Fitting a minibinder to a HicB family nuclease

A site that joins an exposed strand edge to the face of a helix poses an awkward chemical problem. Backbone groups need hydrogen-bond partners, greasy patches need covering, and any polar group that gets buried must make up for the water it loses. Here the site belongs to a putative RNase H-like HicB family nuclease from Acidobacteriaceae, possibly one domain of the protein, and the binder has 63 residues. All structures and outcomes are computed, and none has been measured.

The target sequence is MTKTFLVVYAKVPGKNFAGQAPDVPGCVSAGDTLEEMRVMMREGLESHFQVMTEYGERLPEPATTSVDFKDDDFEDVEYFVVEHLQVEMPVQHHKGEAISA

The starting binder is PTVEFPAPGIEPDELDDYRVHLVARGGRRVRGRVRFDDDGRRLVATPLDADADGALNLSLRKR

Here is the predicted structure of the unmutated complex.
Amino acid sequence: MTKTFLVVYAKVPGKNFAGQAPDVPGCVSAGDTLEEMRVMMREGLESHFQVMTEYGERLPEPATTSVDFKDDDFEDVEYFVVEHLQVEMPVQHHKGEAISA
Amino acid sequence: PTVEFPAPGIEPDELDDYRVHLVARGGRRVRGRVRFDDDGRRLVATPLDADADGALNLSLRKR
């Protein structure tokens, strides 16, 4: 039912936060505080997985355990926060149905 | 108002290859526009049906 993804929040100088998960490309979150980022990133991942299901895409598995930041990553970023975020995974099939592809 | 996303992981000329969904607080999908800023470094999203108030999610899936 749940899986835990590594997530990265970037603090933009004088602005807000942006967040992403390395194992889930295409899901980008924004919020004004770290508390809001945790909420937004969870909601963003859950919504993104629903979109993937609608497109018939397989859901990603958590695989990344660390992040290596380069100098270019800090050009517009004051600091990064890395954490593990527990996410409720969607049910891809109903009772009595199976997905074979 | 707009919401900005630094380091989106795609290049400006790739944006047209993606389907884009905007998702407001509470997981509600909303209509809106997405473009790169003038420098091509950030995505800039403008929700049309919601007051994002600085918080927004984007879901980008390649066509």
């Amino acid at each position: 039912m749940t899986k835990t993804f590594l997530v990265v929040y970037a603090k933009v100088p004088g602005k807000n936060f942006a967040g992403q998960a390395p194992d889930v490309p295409g899901c980008v979150s924004a919020g004004d505080t770290l508390e809001e980022m945790r909420v937004m990133m969870r909601e963003g991942l859950e919504s993104h997985f629903q979109v993937m299901t609608e497109y018939g895409e397989r859901l990603p598995e958590p695989a990344t355990t660390s992040v290596d930041f380069k100098d270019d990553d800090f050009e517009d970023v004051e600091y990064f926060v890395v954490e593990h975020l527990q996410v409720e995974m969607p049910v891809q099939h109903h009772k009595g149905e199976a997905i074979s592809a | 108002p707009t919401v900005e996303f630094p380091a989106p992981g795609i290049e400006p000329d790739e944006l047209d290859d993606y389907r884009v969904h905007l998702v407001a607080r509470g997981g509600r999908r909303v209509r809106g526009r997405v473009r790169f800023d003038d420098d091509g470094r950030r995505l800039v999203a403008t929700p049309l049906d919601a007051d994002a108030d600085g918080a927004l999610n984007l879901s980008l899936r390649k066509r």

In the starting model, binder Leu56, Leu58 and Leu60 pair their backbone with target Ala30, Val28 and Gly26. Binder Asn57 and Ser59 point toward the target helix carrying Met40 and His48, while binder Phe5 and Pro6 lie against the target's sheet. Each mutant is made from the best design so far, called the reference, and compared with it.

1. Leu60Ser changes a residue on the binder's pairing strand that rests against target Gly26 and shares a backbone hydrogen bond with it. The modelled interface is about as good as before, and the reference stays. Serine keeps the pairing and trades the packing for a side-chain hydrogen bond to the Gly26 backbone, which suggests that the main chain matters most here.

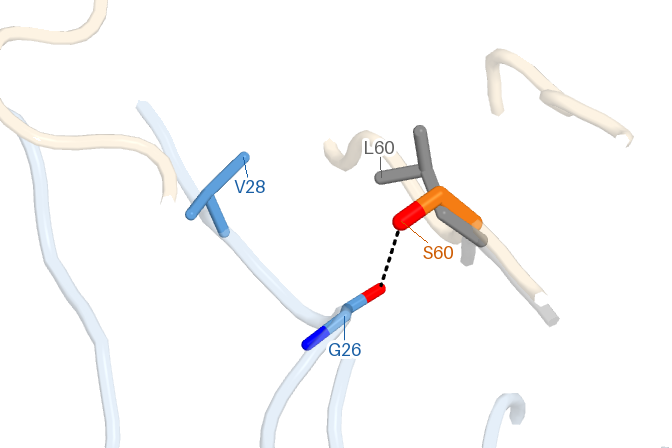
Leu60Ser beside target Gly26 and Val28, with the old side chain gray, the new one orange and the target's residues blue. The close-ups each come from a single predicted structure, whose polar contacts are dashed; a bond that most other predictions lack is treated as absent in the text.

2. Arg41Ile replaces a binder loop residue that forms salt bridges with target Glu75 and Asp76. Predicted binding is essentially unchanged, so arginine is retained. Isoleucine finds no lasting partner on the target. The salt bridges may be worth little because water competes well for charges on a loop.

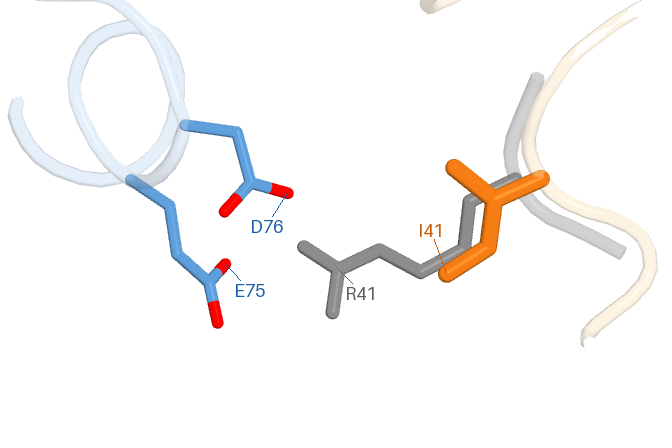
Arg41Ile with target Glu75 and Asp76.

3. Pro6Phe alters the loop just after the binder's first strand, where proline touches target Val12 and Ala18. The mutant is a better predicted binder and becomes the reference. The ring spreads over target Val8, Ala10, Ala18, Gly19 and Gln20, and nearby binder Thr2 and Glu4 gain hydrogen bonds to target Lys15 and Asn16, respectively. The small residues in this patch probably leave a shallow hollow that a broad, flat side chain covers well.

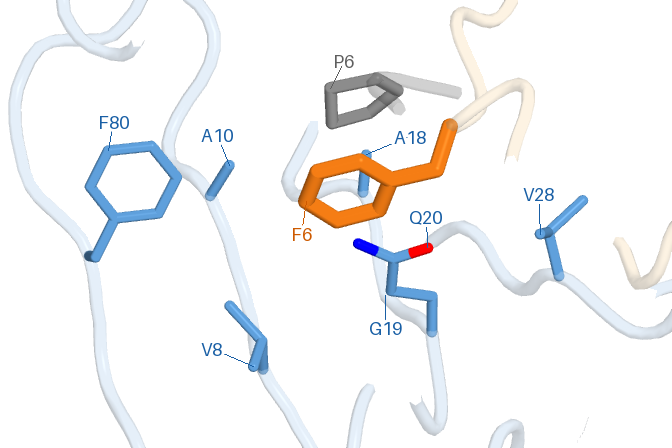
Pro6Phe, with the old binder laid onto the new pose, among target Val8, Ala10, Ala18, Gly19 and Gln20.

4. Phe5Glu puts a charge in the binder's first strand, where the ring lies across target Val28, Ser29 and Ala30. The modelled interface deteriorates, and Phe5 stays. Glutamate instead makes a salt bridge with target Lys15 and a backbone hydrogen bond to Asn16, while binder Thr2 loses its hold on Lys15. The new polar contacts apparently cannot repay the loss of nonpolar cover on the target strand.

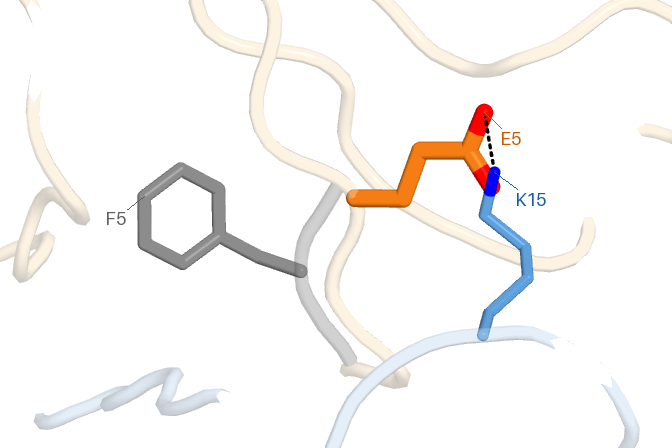
Phe5Glu and target Lys15, with the old binder laid onto the new pose.

5. Asn57Ala shortens a side chain on the pairing strand that hydrogen-bonds to target Ser29 and the Met40 backbone, and also leans on Met40. This mutant is a poorer predicted binder and is dropped. Alanine touches only Ser29. The likely cost is the polar link that the amide makes between the target's strand and helix.

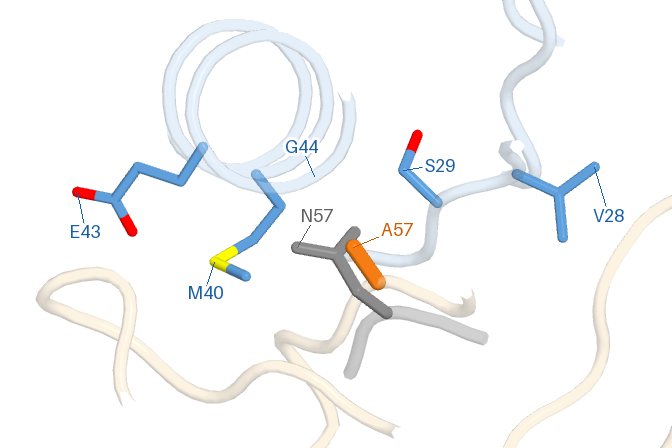
Asn57Ala with target Ser29, Met40 and Gly44.

6. Leu58Asp changes the next binder residue, which pairs with the backbone of target Val28 and also nestles against that residue. The modelled interface worsens, leaving the reference in place. Aspartate keeps the pairing and the contact, so the explanation may lie in its chemistry: a carboxylate is a poor neighbor for valine, and aspartate is generally ill suited to strands.

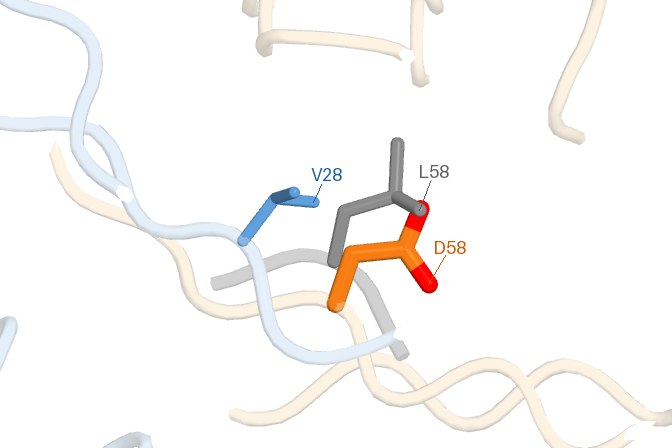
Leu58Asp against target Val28.

7. Phe6Leu puts an aliphatic side chain in place of the binder ring covering target Val8, Ala10, Ala18, Gly19 and Gln20. The result is a poorer predicted binder, so phenylalanine remains. Leucine holds most of the patch but no longer reaches Val8, and binder Pro8 loses contact with target Val28. Being greasy seems insufficient here without the reach and flat shape of the ring.

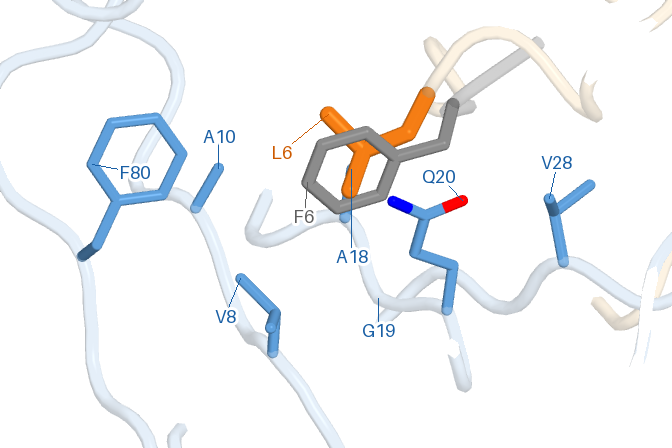
Phe6Leu with target Val8, Ala10, Ala18, Gly19 and Gln20.

8. Ala55Leu enlarges the binder loop residue just before the pairing strand, which sits against target Glu36 and Met40. The modelled interface deteriorates, and the replacement is discarded. Leucine meets the same partners, while binder Thr2 lets go of target Lys15 and Phe6 shifts slightly. Extra bulk may nudge the binder out of position, though the contacts do not settle the cause.

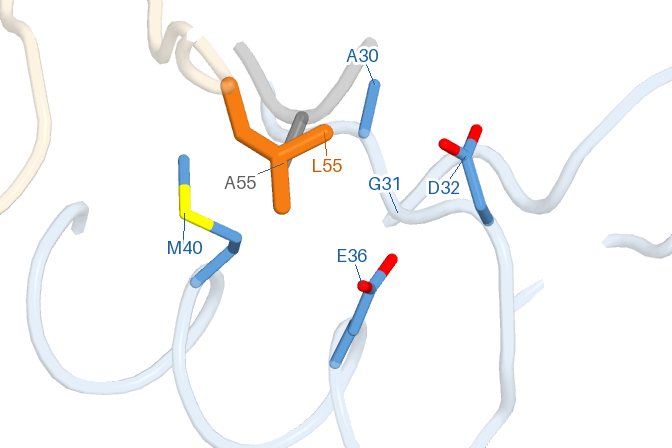
Ala55Leu near target Asp32, Glu36 and Met40.

9. Asn57Gly removes the binder side chain that hydrogen-bonds to target Ser29 and the Met40 backbone. Predicted binding weakens, and the reference is unchanged. Glycine only grazes target Val28, Ser29 and Met40. As with alanine, the link between strand and helix is gone, and glycine may also loosen the binder's own strand.

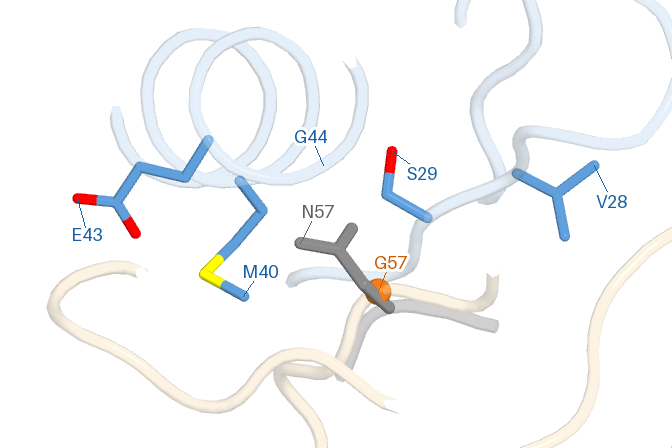
Asn57Gly with target Val28, Ser29 and Met40.

10. Arg41Gln puts a neutral amide on the binder loop, where arginine in the current reference forms a salt bridge with target Glu75. The modelled interface holds level, and the mutant is not adopted. Glutamine makes no persistent contact. Since isoleucine gives the same outcome, this charge pair appears to contribute little.

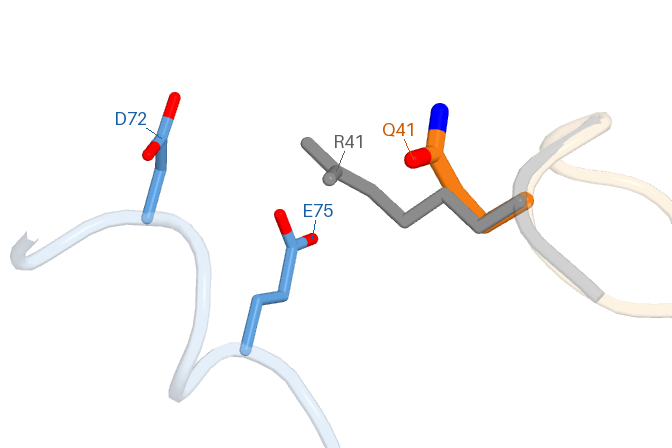
Arg41Gln with target Asp72 and Glu75.

11. Pro8Ala replaces a binder loop proline that touches target Val28. The modelled interface improves, and this mutant, which also carries Phe6, is the new reference. Alanine keeps the Val28 contact, settles against target Gly26 and forms a backbone hydrogen bond with it. Proline has no amide hydrogen to donate, so freeing that group is a plausible source of the gain. Elsewhere, binder Asp37 comes close to the like charge of target Asp76.

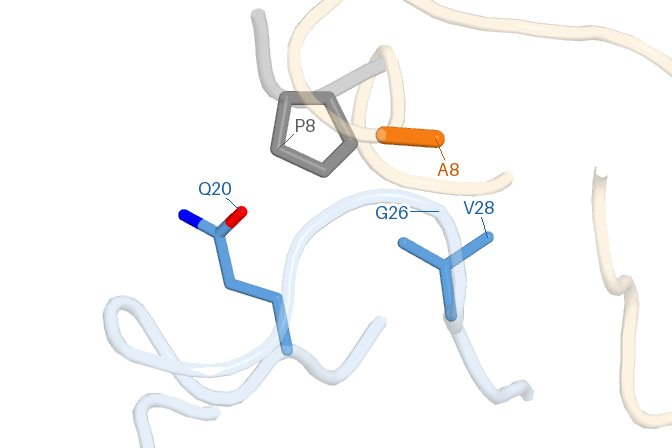
Pro8Ala with target Gln20, Gly26 and Val28.

12. Asn57Phe places a ring where the binder's amide bonds to target Ser29 and the Met40 backbone and fits against Met40 and Gly44. The mutant is a far poorer predicted binder and is set aside. Phenylalanine touches target Cys27, Val28, Ser29, Met40 and Gly44, but the hydrogen bonds vanish. The ring probably crowds the gap between strand and helix while covering polar groups that it cannot satisfy.

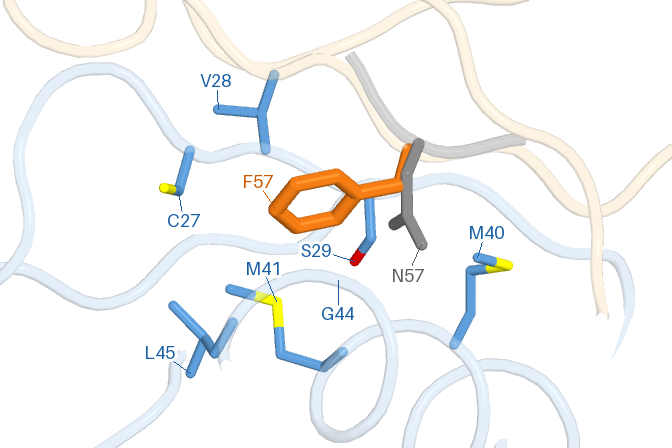
Asn57Phe among target Cys27, Val28, Ser29, Met40 and Gly44.

13. Ser59Val changes a residue on the binder's pairing strand whose hydroxyl hydrogen-bonds to target His48. The modelled interface deteriorates, so serine stays. Valine makes only glancing contact with target Gly26 and His48, and binder Asn57 loses its contact with target Gly44. A branched, nonpolar group seems a poor substitute for a hydrogen-bond partner facing this helix.

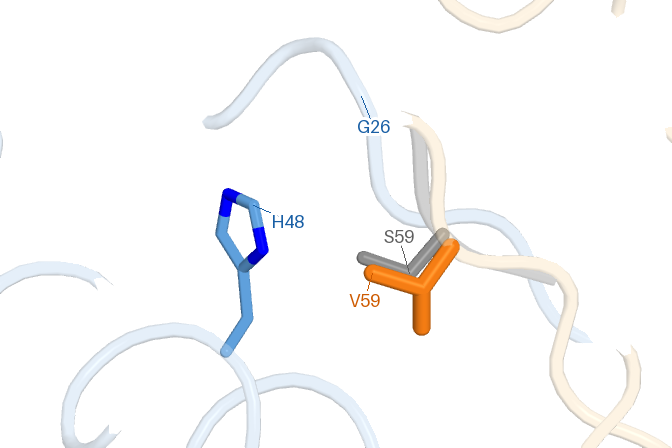
Ser59Val with target Gly26 and His48.

14. Gly54Thr adds a side chain to a binder loop residue that just brushes target Ala30, Gly31 and Asp32. This gives a poorer predicted binder, and glycine is kept. Threonine gains a hydrogen bond to Asp32, so the contacts do not explain the decline. The loop may need a backbone shape that glycine adopts more easily.

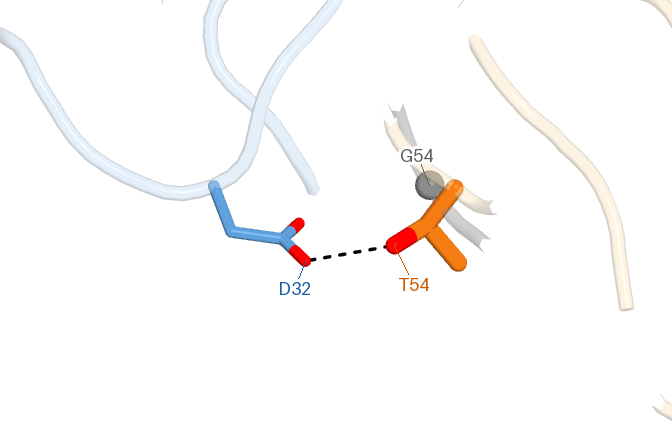
Gly54Thr beside target Asp32.

15. Arg31Pro alters a binder loop residue with no regular contact on the target. The modelled interface gets worse, and the reference stands. Proline makes no contact either, although binder Glu4 loses touch with target Val12. Any effect is presumably indirect, perhaps through proline's restriction of the binder's backbone.

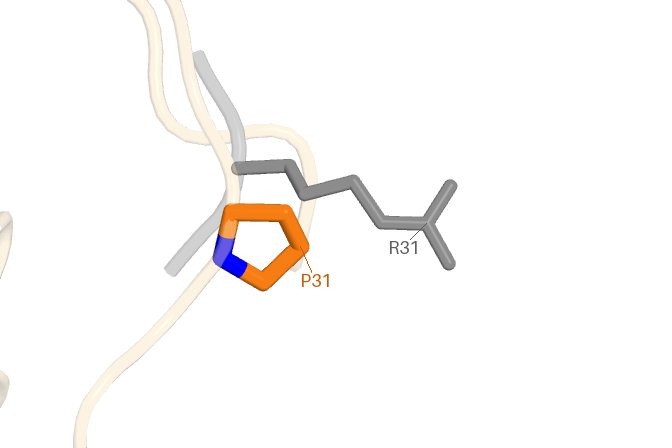
Arg31Pro, with no target residue close enough to be drawn.

16. Asn57Glu swaps in a longer, charged side chain for the binder amide that bonds to target Ser29 and the Met40 backbone. The modelled interface deteriorates sharply, and Asn57 remains. Glutamate still lies against target Met40 and Gly44 but loses the hydrogen bonds. A carboxylate cannot donate to a backbone carbonyl, and confining its charge near target Glu43 is probably costly too.

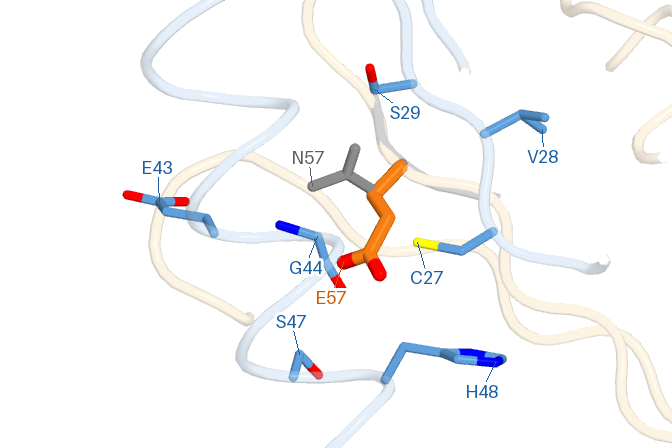
Asn57Glu with target Ser29, Glu43, Gly44 and Ser47.

17. Ser59Gln lengthens the binder side chain that hydrogen-bonds to target His48. Predicted binding is about the same, and the reference keeps serine. Glutamine bonds instead to target Ser47 and the Gly44 backbone. Taken with the valine mutant, this suggests that the position benefits from a hydrogen bond to the helix, with some freedom in the choice of partner.

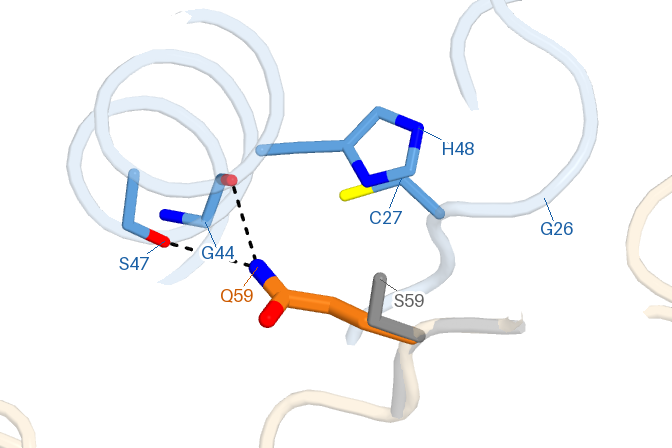
Ser59Gln with target Gly44, Ser47 and His48.

18. Phe6Ser puts a small polar group in place of the binder ring, which in this reference covers target Val8, Ala10, Ala18, Gly19, Gln20 and Phe80. The mutant is a poorer predicted binder and is not carried forward. Serine reaches only Gln20. Like proline and leucine, it probably covers too little of the patch.

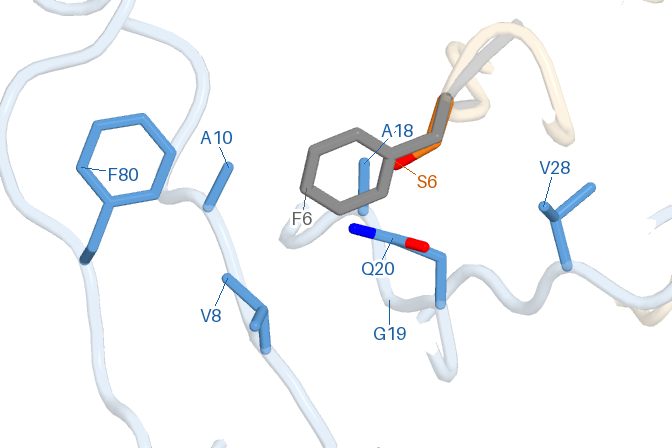
Phe6Ser with target Val8, Ala10, Ala18, Gln20 and Phe80.

19. Arg41His revisits the binder loop, where arginine now forms a salt bridge with target Asp76 and a hydrogen bond to the Asp72 backbone. The modelled interface is neither better nor worse, so the reference stays. Histidine merely skims Asp76. Arginine's shifting partners and its interchangeability with isoleucine, glutamine and histidine point to a loose, peripheral contact.

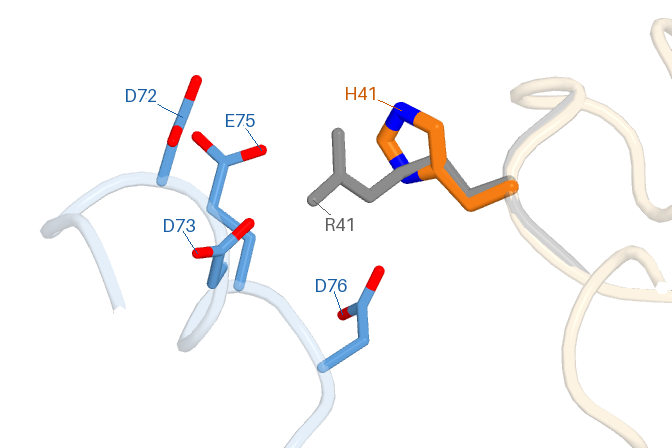
Arg41His with target Asp72, Glu75 and Asp76.

The best design overall is the mutant from step 11, carrying Pro6Phe and Pro8Ala. It is a far better predicted binder than the start, and its interface is modelled with confidence.

Its sequence is PTVEFFAAGIEPDELDDYRVHLVARGGRRVRGRVRFDDDGRRLVATPLDADADGALNLSLRKR

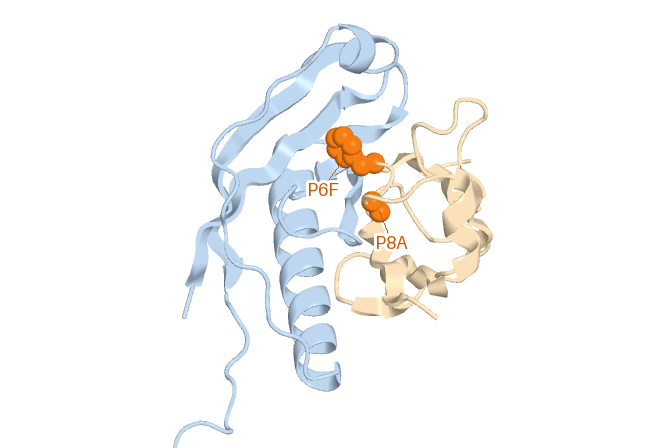
The final complex, with the target pale blue, the binder pale orange and the side chains that differ from the start as orange spheres.

For this target, the predictions favor a binder that pairs with the strand edge from target Gly26 to Ala30, using its backbone at positions 56, 58 and 60 and a further backbone bond from Ala8. They favor aromatic cover on the sheet, with binder Phe5 over target Val28 to Ala30 and Phe6 over the patch around target Ala10 and Ala18. Leucine suits binder position 58, beside target Val28. Facing the helix, position 57 is the most demanding of those tested: asparagine outperforms smaller, aromatic and acidic replacements. Position 59 does well with a polar partner such as serine or glutamine, while position 60 accepts serine and position 41 tolerates varied side chains.

The predictions disfavor acidic residues at binder positions 5, 57 and 58, a ring at 57, valine at 59, added bulk at 54 and 55, and proline at 6, 8 and 31. Above all, they favor keeping the sheet covered and the hydrogen bonds between strand and helix satisfied over preserving salt bridges at the rim.